User: How can a nanobody grip a mostly helical site where greasy leucines and phenylalanines lie among charged and polar side chains? The target is a regulatory protein from Bacillaceae.

Target sequence: MEKFQTDTHLHMPDLLFVRFCEEEYKVNRGVYNTVEKWFYDQEVHNILQRREAILSFFLFVRTCQKSDGKIKFGHGGLTQLLKKFWCQYKVAQ

Starting nanobody: QVQLQESGGGLVQAGGSLRLSCAVSGSIRSIHRTDWYRQAPGKQRELVASLNALDDTNYADSVKGRFTITRDNAKNTVYLQMNSLKPEDTAVYYCHADGTTREHPTEAYDYWGQGTQVTVSS

Expert: It has to cover nonpolar surface without burying polar groups that lack partners. Every structure and binding effect here is computed, not measured. Numbering runs sequentially along each chain, without an antibody scheme. Substituted residues are always the binder's, and the residues they contact are the target's.

User: The first trial puts tyrosine in place of Thr106, which hydrogen-bonds to Asp7 and rests against Leu55 from CDR3. What is the expected outcome?

Expert: Binding is predicted to diminish, so the start remains the running best. The variant has no reliable pose, though a ring may be too bulky here.

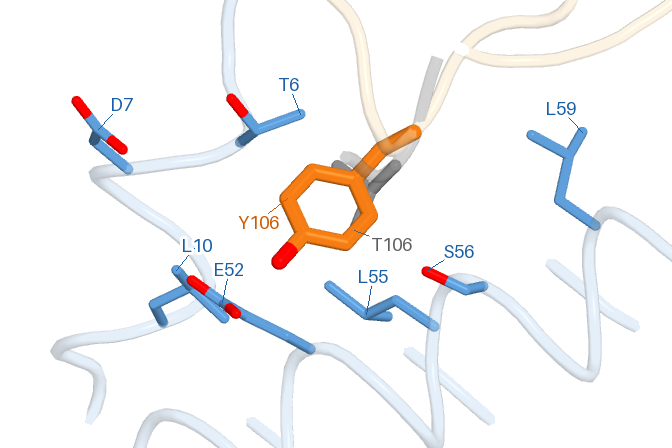
Tyrosine in place of Thr106 near Asp7 and Leu55, with the old side chain gray, the new one orange and target residues blue. Each close-up shows one of several predicted models, with close polar atoms joined by dashes; the text counts only contacts that most of the models share.

User: Evaluate histidine in place of Arg29, aspartate in place of Asn52 and tryptophan in place of Ala53. Arg29, in CDR1, forms a salt bridge with Glu52 and contacts Tyr89, Lys90 and Ala92. In CDR2, Asn52 hydrogen-bonds to the Cys64 backbone and Ala53 touches Phe60.

Expert: Predicted affinity falls sharply, and the start stays. No dependable complex emerges. Lost polar bonds or crowding by tryptophan could be responsible.

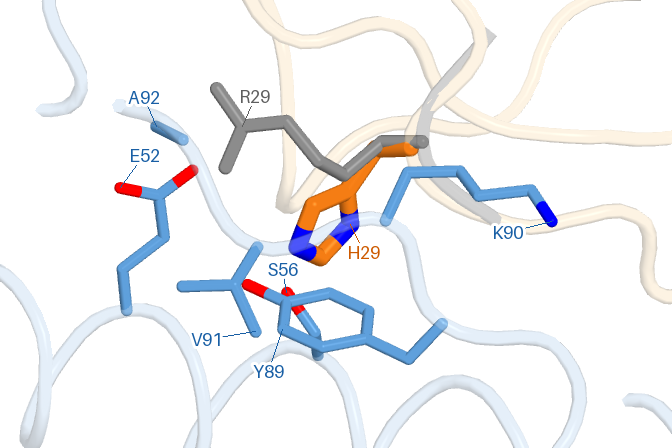
Histidine in place of Arg29, overlaid on the earlier pose near Glu52, Tyr89 and Lys90.

User: Is binding worse or better with phenylalanine in place of His32 and glutamate in place of Asp98? His32 lies against Leu59, Phe60 and Thr63, while Asp98 grazes Thr63.

Expert: Better, by prediction, and this becomes the running best. Both keep their partners, though the binder's Thr106 loses its bond to Asp7. Phenylalanine plausibly suits this greasy patch better than polar histidine, but neither substitution is tested alone.

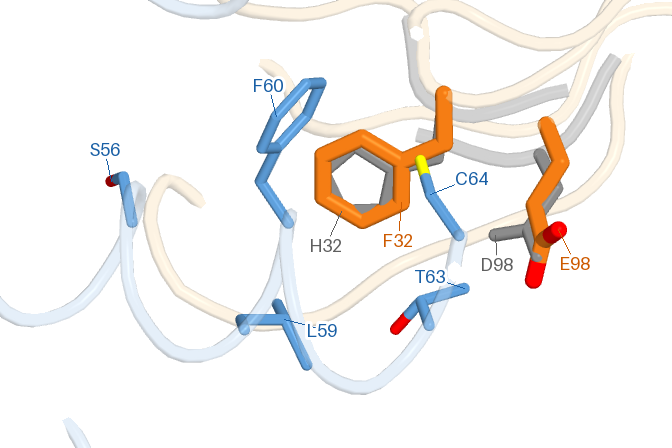
Phenylalanine in place of His32 and glutamate in place of Asp98, with Leu59, Phe60 and Thr63.

User: Rate aspartate in place of Arg29, valine in place of Ile31 and histidine in place of Asn52. Arg29 pairs with Glu52 and hydrogen-bonds to Tyr89, Ile31's backbone bonds to Gln88, and Asn52 bonds to the Cys64 backbone.

Expert: Strongly negative for predicted affinity, so the running best holds. The pose is uncertain. Aspartate could repel the target's Glu52, although the other substitutions may share the blame.

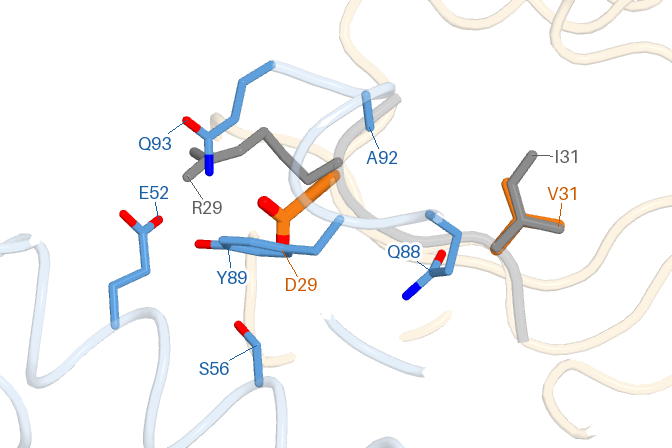
Aspartate in place of Arg29 and valine in place of Ile31, overlaid on the earlier pose near Glu52 and Gln88.

User: What is expected from arginine in place of Leu54 and alanine in place of Pro105? Leu54 nestles among Phe60, Cys64, Leu81 and Lys84. Pro105 touches Glu52, and its backbone hydrogen-bonds to Ser56.

Expert: Much weaker binding is predicted, and neither is kept. With no trustworthy pose, the reasons are guesses: arginine brings charge into a largely nonpolar patch, and alanine may loosen CDR3.

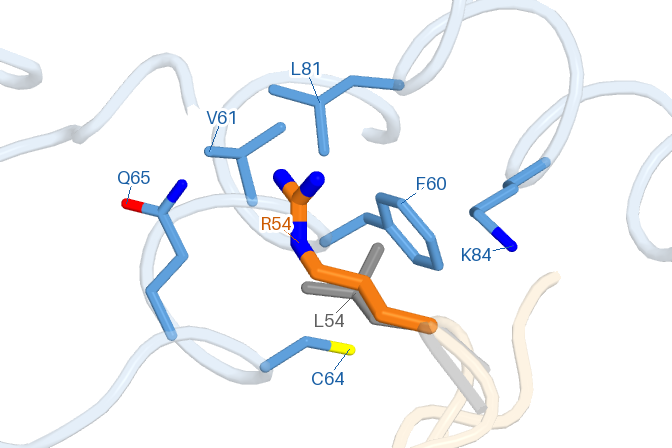
Arginine in place of Leu54, overlaid on the earlier pose near Phe60, Leu81 and Lys84.

User: Evaluate valine in place of Ser30, which hydrogen-bonds to Gln88.

Expert: Predicted affinity rises greatly, giving a new running best. Valine packs against Phe60, Phe85, Gln88 and Tyr89, and burying it in this aromatic pocket apparently outweighs the lost hydrogen bond. Elsewhere, the binder's Thr106 trades Thr6 for Glu52, and its Leu54 leaves Lys84.

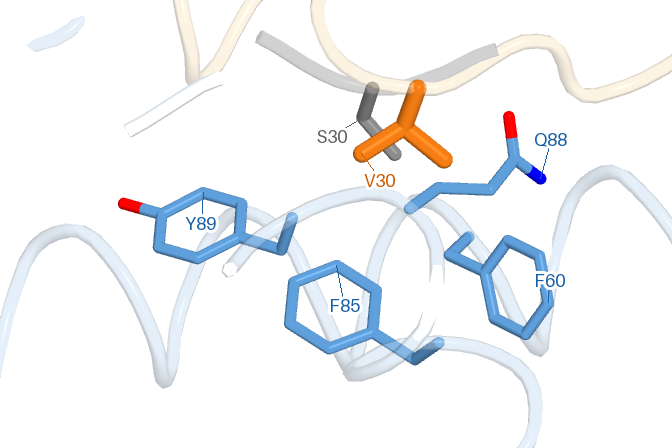
Valine in place of Ser30, with Phe60, Phe85, Gln88 and Tyr89.

User: Is binding worse or better with asparagine in place of Arg29, leucine in place of Gly99 and threonine in place of Glu107? Arg29 pairs with Glu52 and contacts Tyr89, Ala92 and Gln93. Gly99 has no lasting contact, and Glu107 brushes Leu59.

Expert: Better in the model, and all three enter the running best. Asn29 lies against Tyr89 and Lys90, bonding to the Lys90 backbone, and the binder's Arg102 also reaches Lys90. Leu99 finds no steady partner, and Thr107 grazes Thr6 and Leu59. The salt bridge thus seems dispensable, though no one substitution can take the credit.

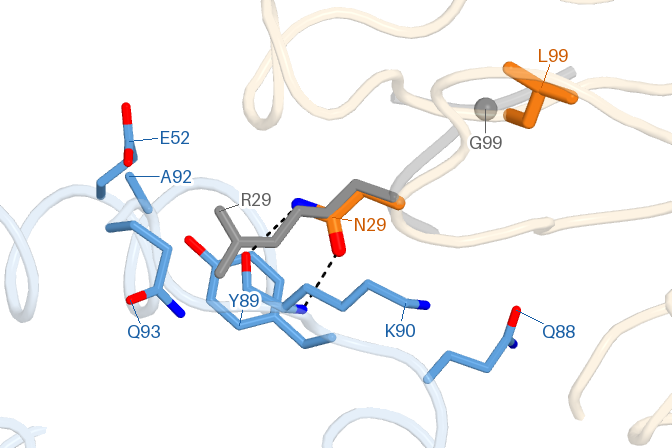
Asparagine in place of Arg29 and leucine in place of Gly99, with Glu52, Tyr89 and Lys90.

User: Rate phenylalanine in place of Ile31, whose backbone bonds to Gln88, together with leucine in place of Thr100, which skims Leu59.

Expert: Strongly negative, by prediction, and both are dropped. The backbone bond survives and Leu100 meets Ser56. However, the binder's Asn29 leaves Lys90 for Ala92 and Gln93, and its Arg102 leaves Lys90 for a salt bridge with Glu52. The added bulk may unsettle the loops.

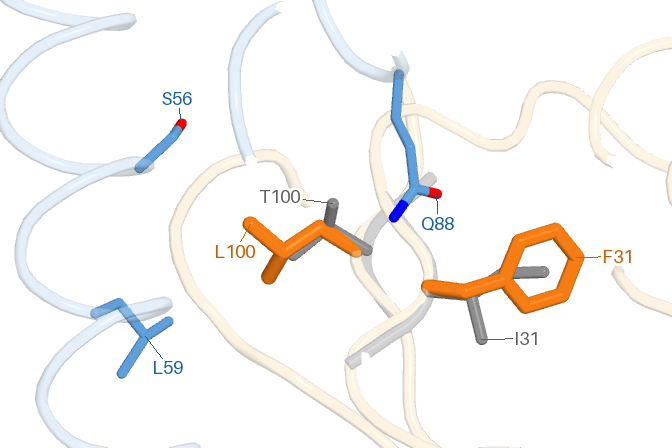
Phenylalanine in place of Ile31 and leucine in place of Thr100, with Ser56, Leu59 and Gln88.

User: What is expected from arginine in place of His104, which touches Lys3, and glutamate in place of Asp110, which has no steady partner?

Expert: Binding is expected to stay about the same, so the running best stands. Neither new residue holds on to the target, suggesting that the Lys3 contact contributes little.

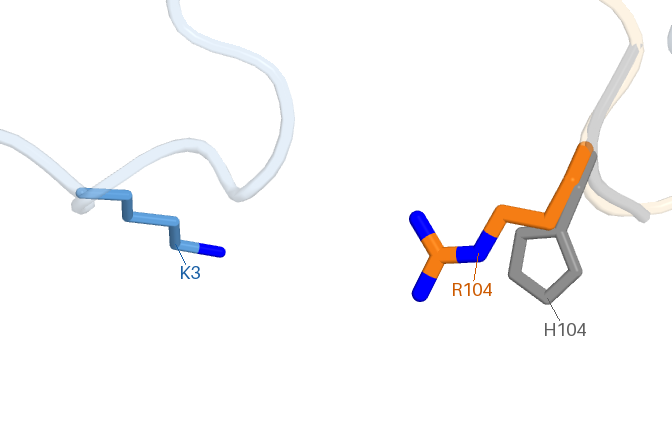
Arginine in place of His104, beside Lys3.

User: Evaluate serine in place of Val30, which sits among Phe60, Phe85, Gln88 and Tyr89.

Expert: Predicted affinity drops steeply, so valine stays. This reversal leaves no convincing pose, supporting the idea that the pocket needs a nonpolar occupant.

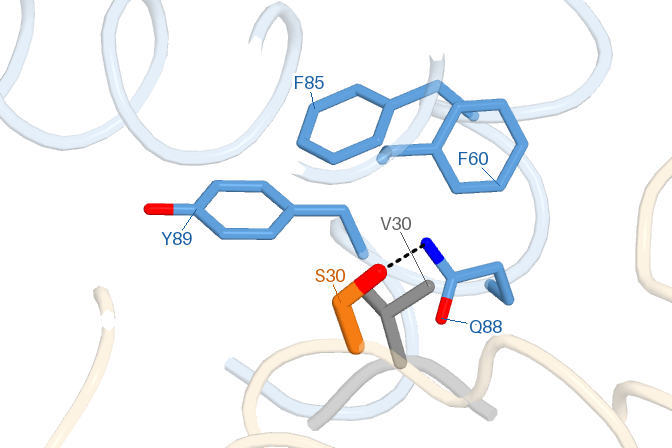
Serine in place of Val30, with Phe60, Phe85 and Tyr89.

User: Is binding worse or better with glutamine in place of Asn52 and isoleucine in place of Leu54? Asn52 bonds to the Cys64 backbone, and Leu54 contacts Phe60, Cys64 and Leu81.

Expert: Much worse, by prediction, and neither carries forward. Gln52 touches Cys64 without the hydrogen bond, Ile54 swaps Leu81 for Lys84, and the binder's contacts with Lys90 vanish. Side-chain length and branching may matter here even when the chemistry is similar.

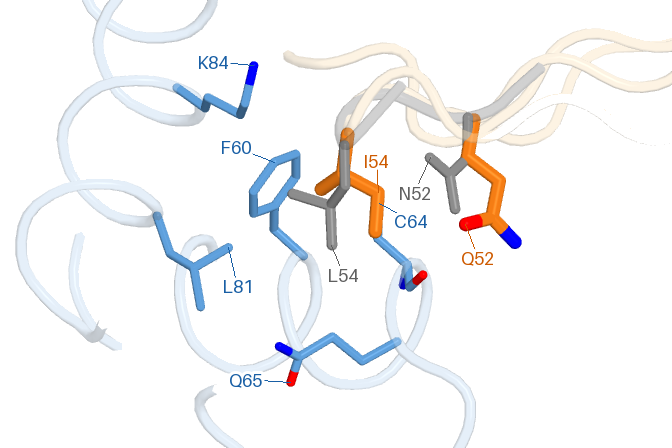
Glutamine in place of Asn52 and isoleucine in place of Leu54, with Phe60, Cys64, Leu81 and Lys84.

User: Rate isoleucine in place of Asn29, threonine in place of Ile31 and histidine in place of Thr106. Asn29 holds Tyr89 and Lys90, Ile31's backbone bonds to Gln88, and Thr106 fits against Thr6, Glu52, Leu55 and Ser56.

Expert: Strongly negative for computed affinity, leaving the running best intact. Thr31 retains the backbone bond, but Ile29 keeps only Tyr89 and His106 only Leu55. The binder's Val30 also loses Gln88 and Tyr89, and its Asn52 loses the Cys64 bond. This widespread loosening probably explains the decline.

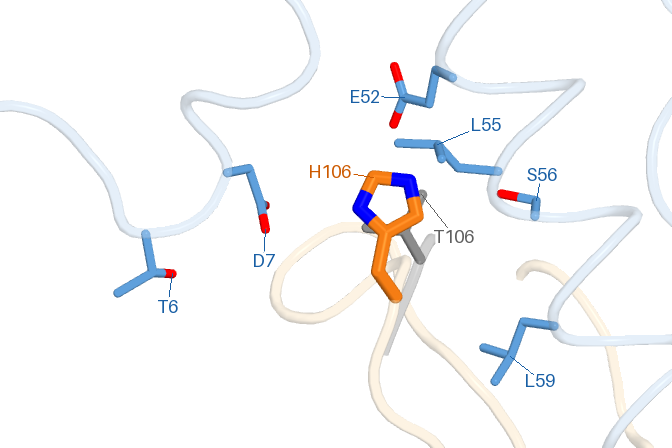
Histidine in place of Thr106, with Thr6, Glu52, Leu55 and Ser56.

User: What is expected from glutamate alone in place of Asp110, which lacks a steady partner?

Expert: Predicted binding is essentially unchanged, and the substitution is not adopted. Glutamate keeps the charge and likewise stays off the target.

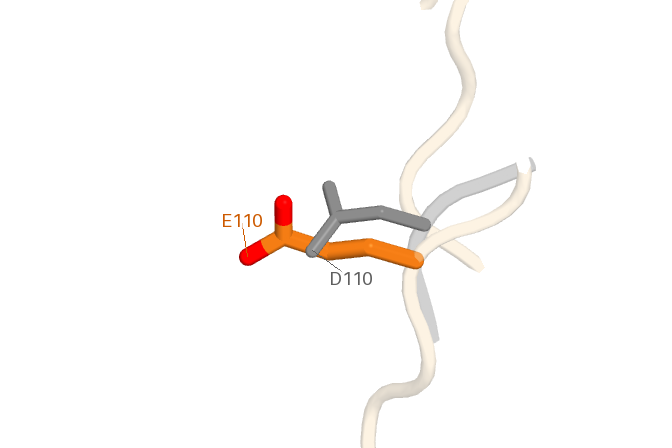
Glutamate in place of Asp110, with no target residue near enough to draw.

User: Evaluate leucine in place of Ile31, whose backbone bonds to Gln88.

Expert: Predicted affinity decreases, so isoleucine remains. The backbone bond persists and the binder's Glu98 settles against Thr63, but its Asn29 and Arg102 lose Lys90, with Asn29 bonding to Gln93 instead. Isoleucine's particular shape may help position CDR1.

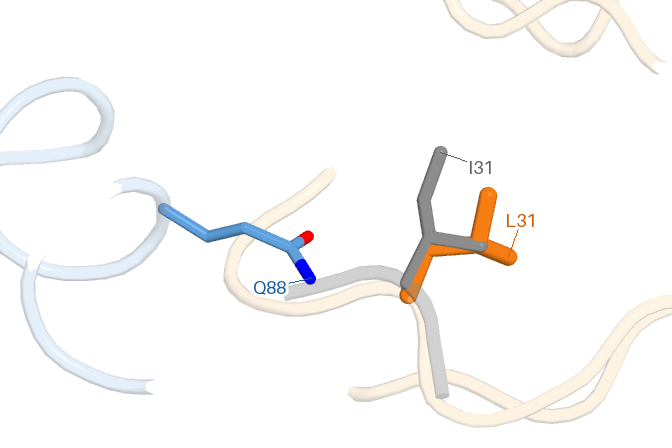
Leucine in place of Ile31, beside Gln88.

User: Is binding worse or better with aspartate in place of Arg33, aspartate in place of Arg102 and arginine in place of Thr106? Arg33 has no lasting contact, Arg102 touches Lys90, and Thr106 meets Thr6, Glu52, Leu55 and Ser56.

Expert: Far worse in the model, and none is kept. No credible pose forms, so the charge reversals cannot be separated from arginine's bulk at position 106.

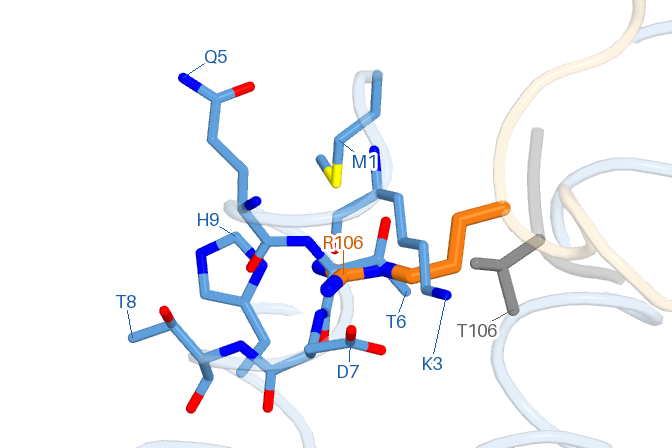
Arginine in place of Thr106, overlaid on the earlier pose near Lys3, Thr6 and Asp7.

User: Rate valine in place of Asn52, which bonds to the Cys64 backbone, with glutamine in place of Leu54, which contacts Phe60, Cys64 and Leu81.

Expert: Strongly negative, as modelled, and the running best stays. The binder shifts and loses Lys90. Val52 touches Cys64 but cannot replace the side-chain hydrogen bond, while Gln54 gives up the packing to bond with the Lys84 backbone. Each position seems to receive the chemistry that suits the other.

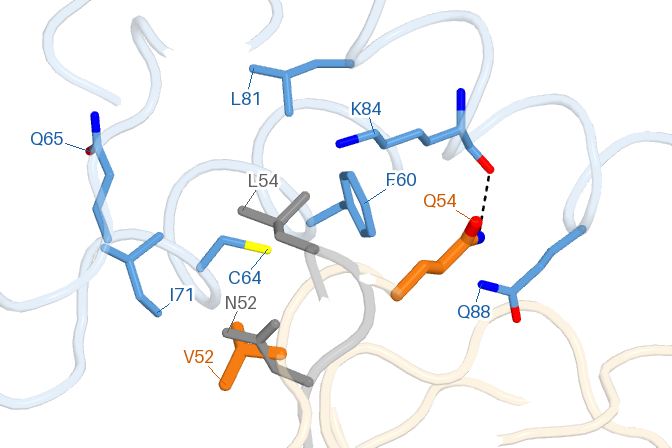
Valine in place of Asn52 and glutamine in place of Leu54, with Phe60, Cys64, Leu81 and Lys84.

User: What is expected from valine in place of Phe32, which covers Leu59, Phe60 and Thr63, and glutamate in place of Arg102, which touches Lys90?

Expert: Binding is predicted to diminish greatly, so both are discarded. The pose is unresolved. Valine may be too small for the patch, though the charge reversal could also contribute.

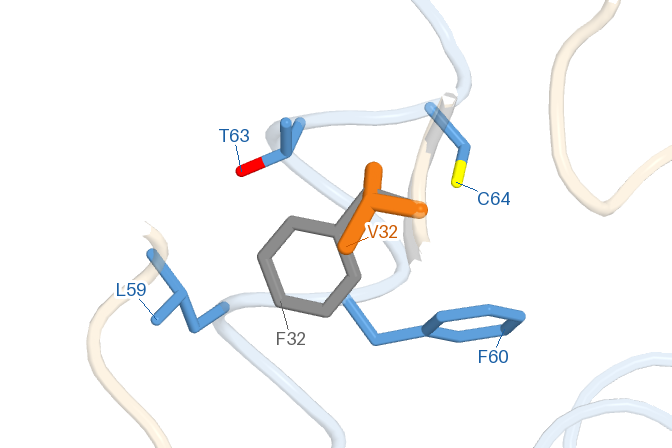
Valine in place of Phe32, overlaid on the earlier pose near Leu59, Phe60 and Thr63.

User: Which design is best overall, and what does this target want?

Expert: The design from the seventh trial, carrying Asn29, Val30, Phe32, Glu98, Leu99 and Thr107, has a confidently modelled interface and is predicted to bind far better than the start.

Final nanobody: QVQLQESGGGLVQAGGSLRLSCAVSGSINVIFRTDWYRQAPGKQRELVASLNALDDTNYADSVKGRFTITRDNAKNTVYLQMNSLKPEDTAVYYCHAELTTREHPTTAYDYWGQGTQVTVSS

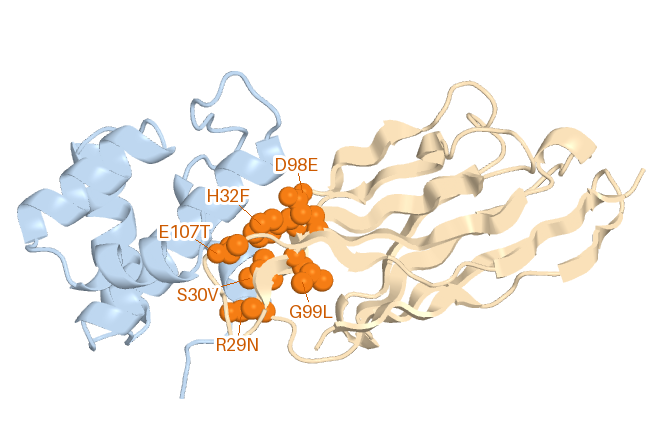
The whole final complex, with the target pale blue, the binder pale orange and side chains that differ from the start as orange spheres.

The predictions favor nonpolar binder side chains around the target's Phe60. Valine at position 30, in the pocket shared with Phe85 and Tyr89, has the clearest support. Phe32 over Leu59 and Leu54 against Leu81 extend that packing, though their evidence comes from combined substitutions.

Around this core, they favor short amides, with Asn29 and Asn52 bonding to the target backbone at Lys90 and Cys64. They also favor isoleucine at position 31 and compact threonine at 106. The binder's Asp55 keeps a salt bridge with Lys84, untested here, while its positions 104 and 110 appear tolerant.

The predictions disfavor serine at 30, leucine at 31 and bulk at 106. Less certainly, they warn against polar or charged residues at 54, replacing Asn52, acids at 102, and changes that pull the binder away from the target's Lys90.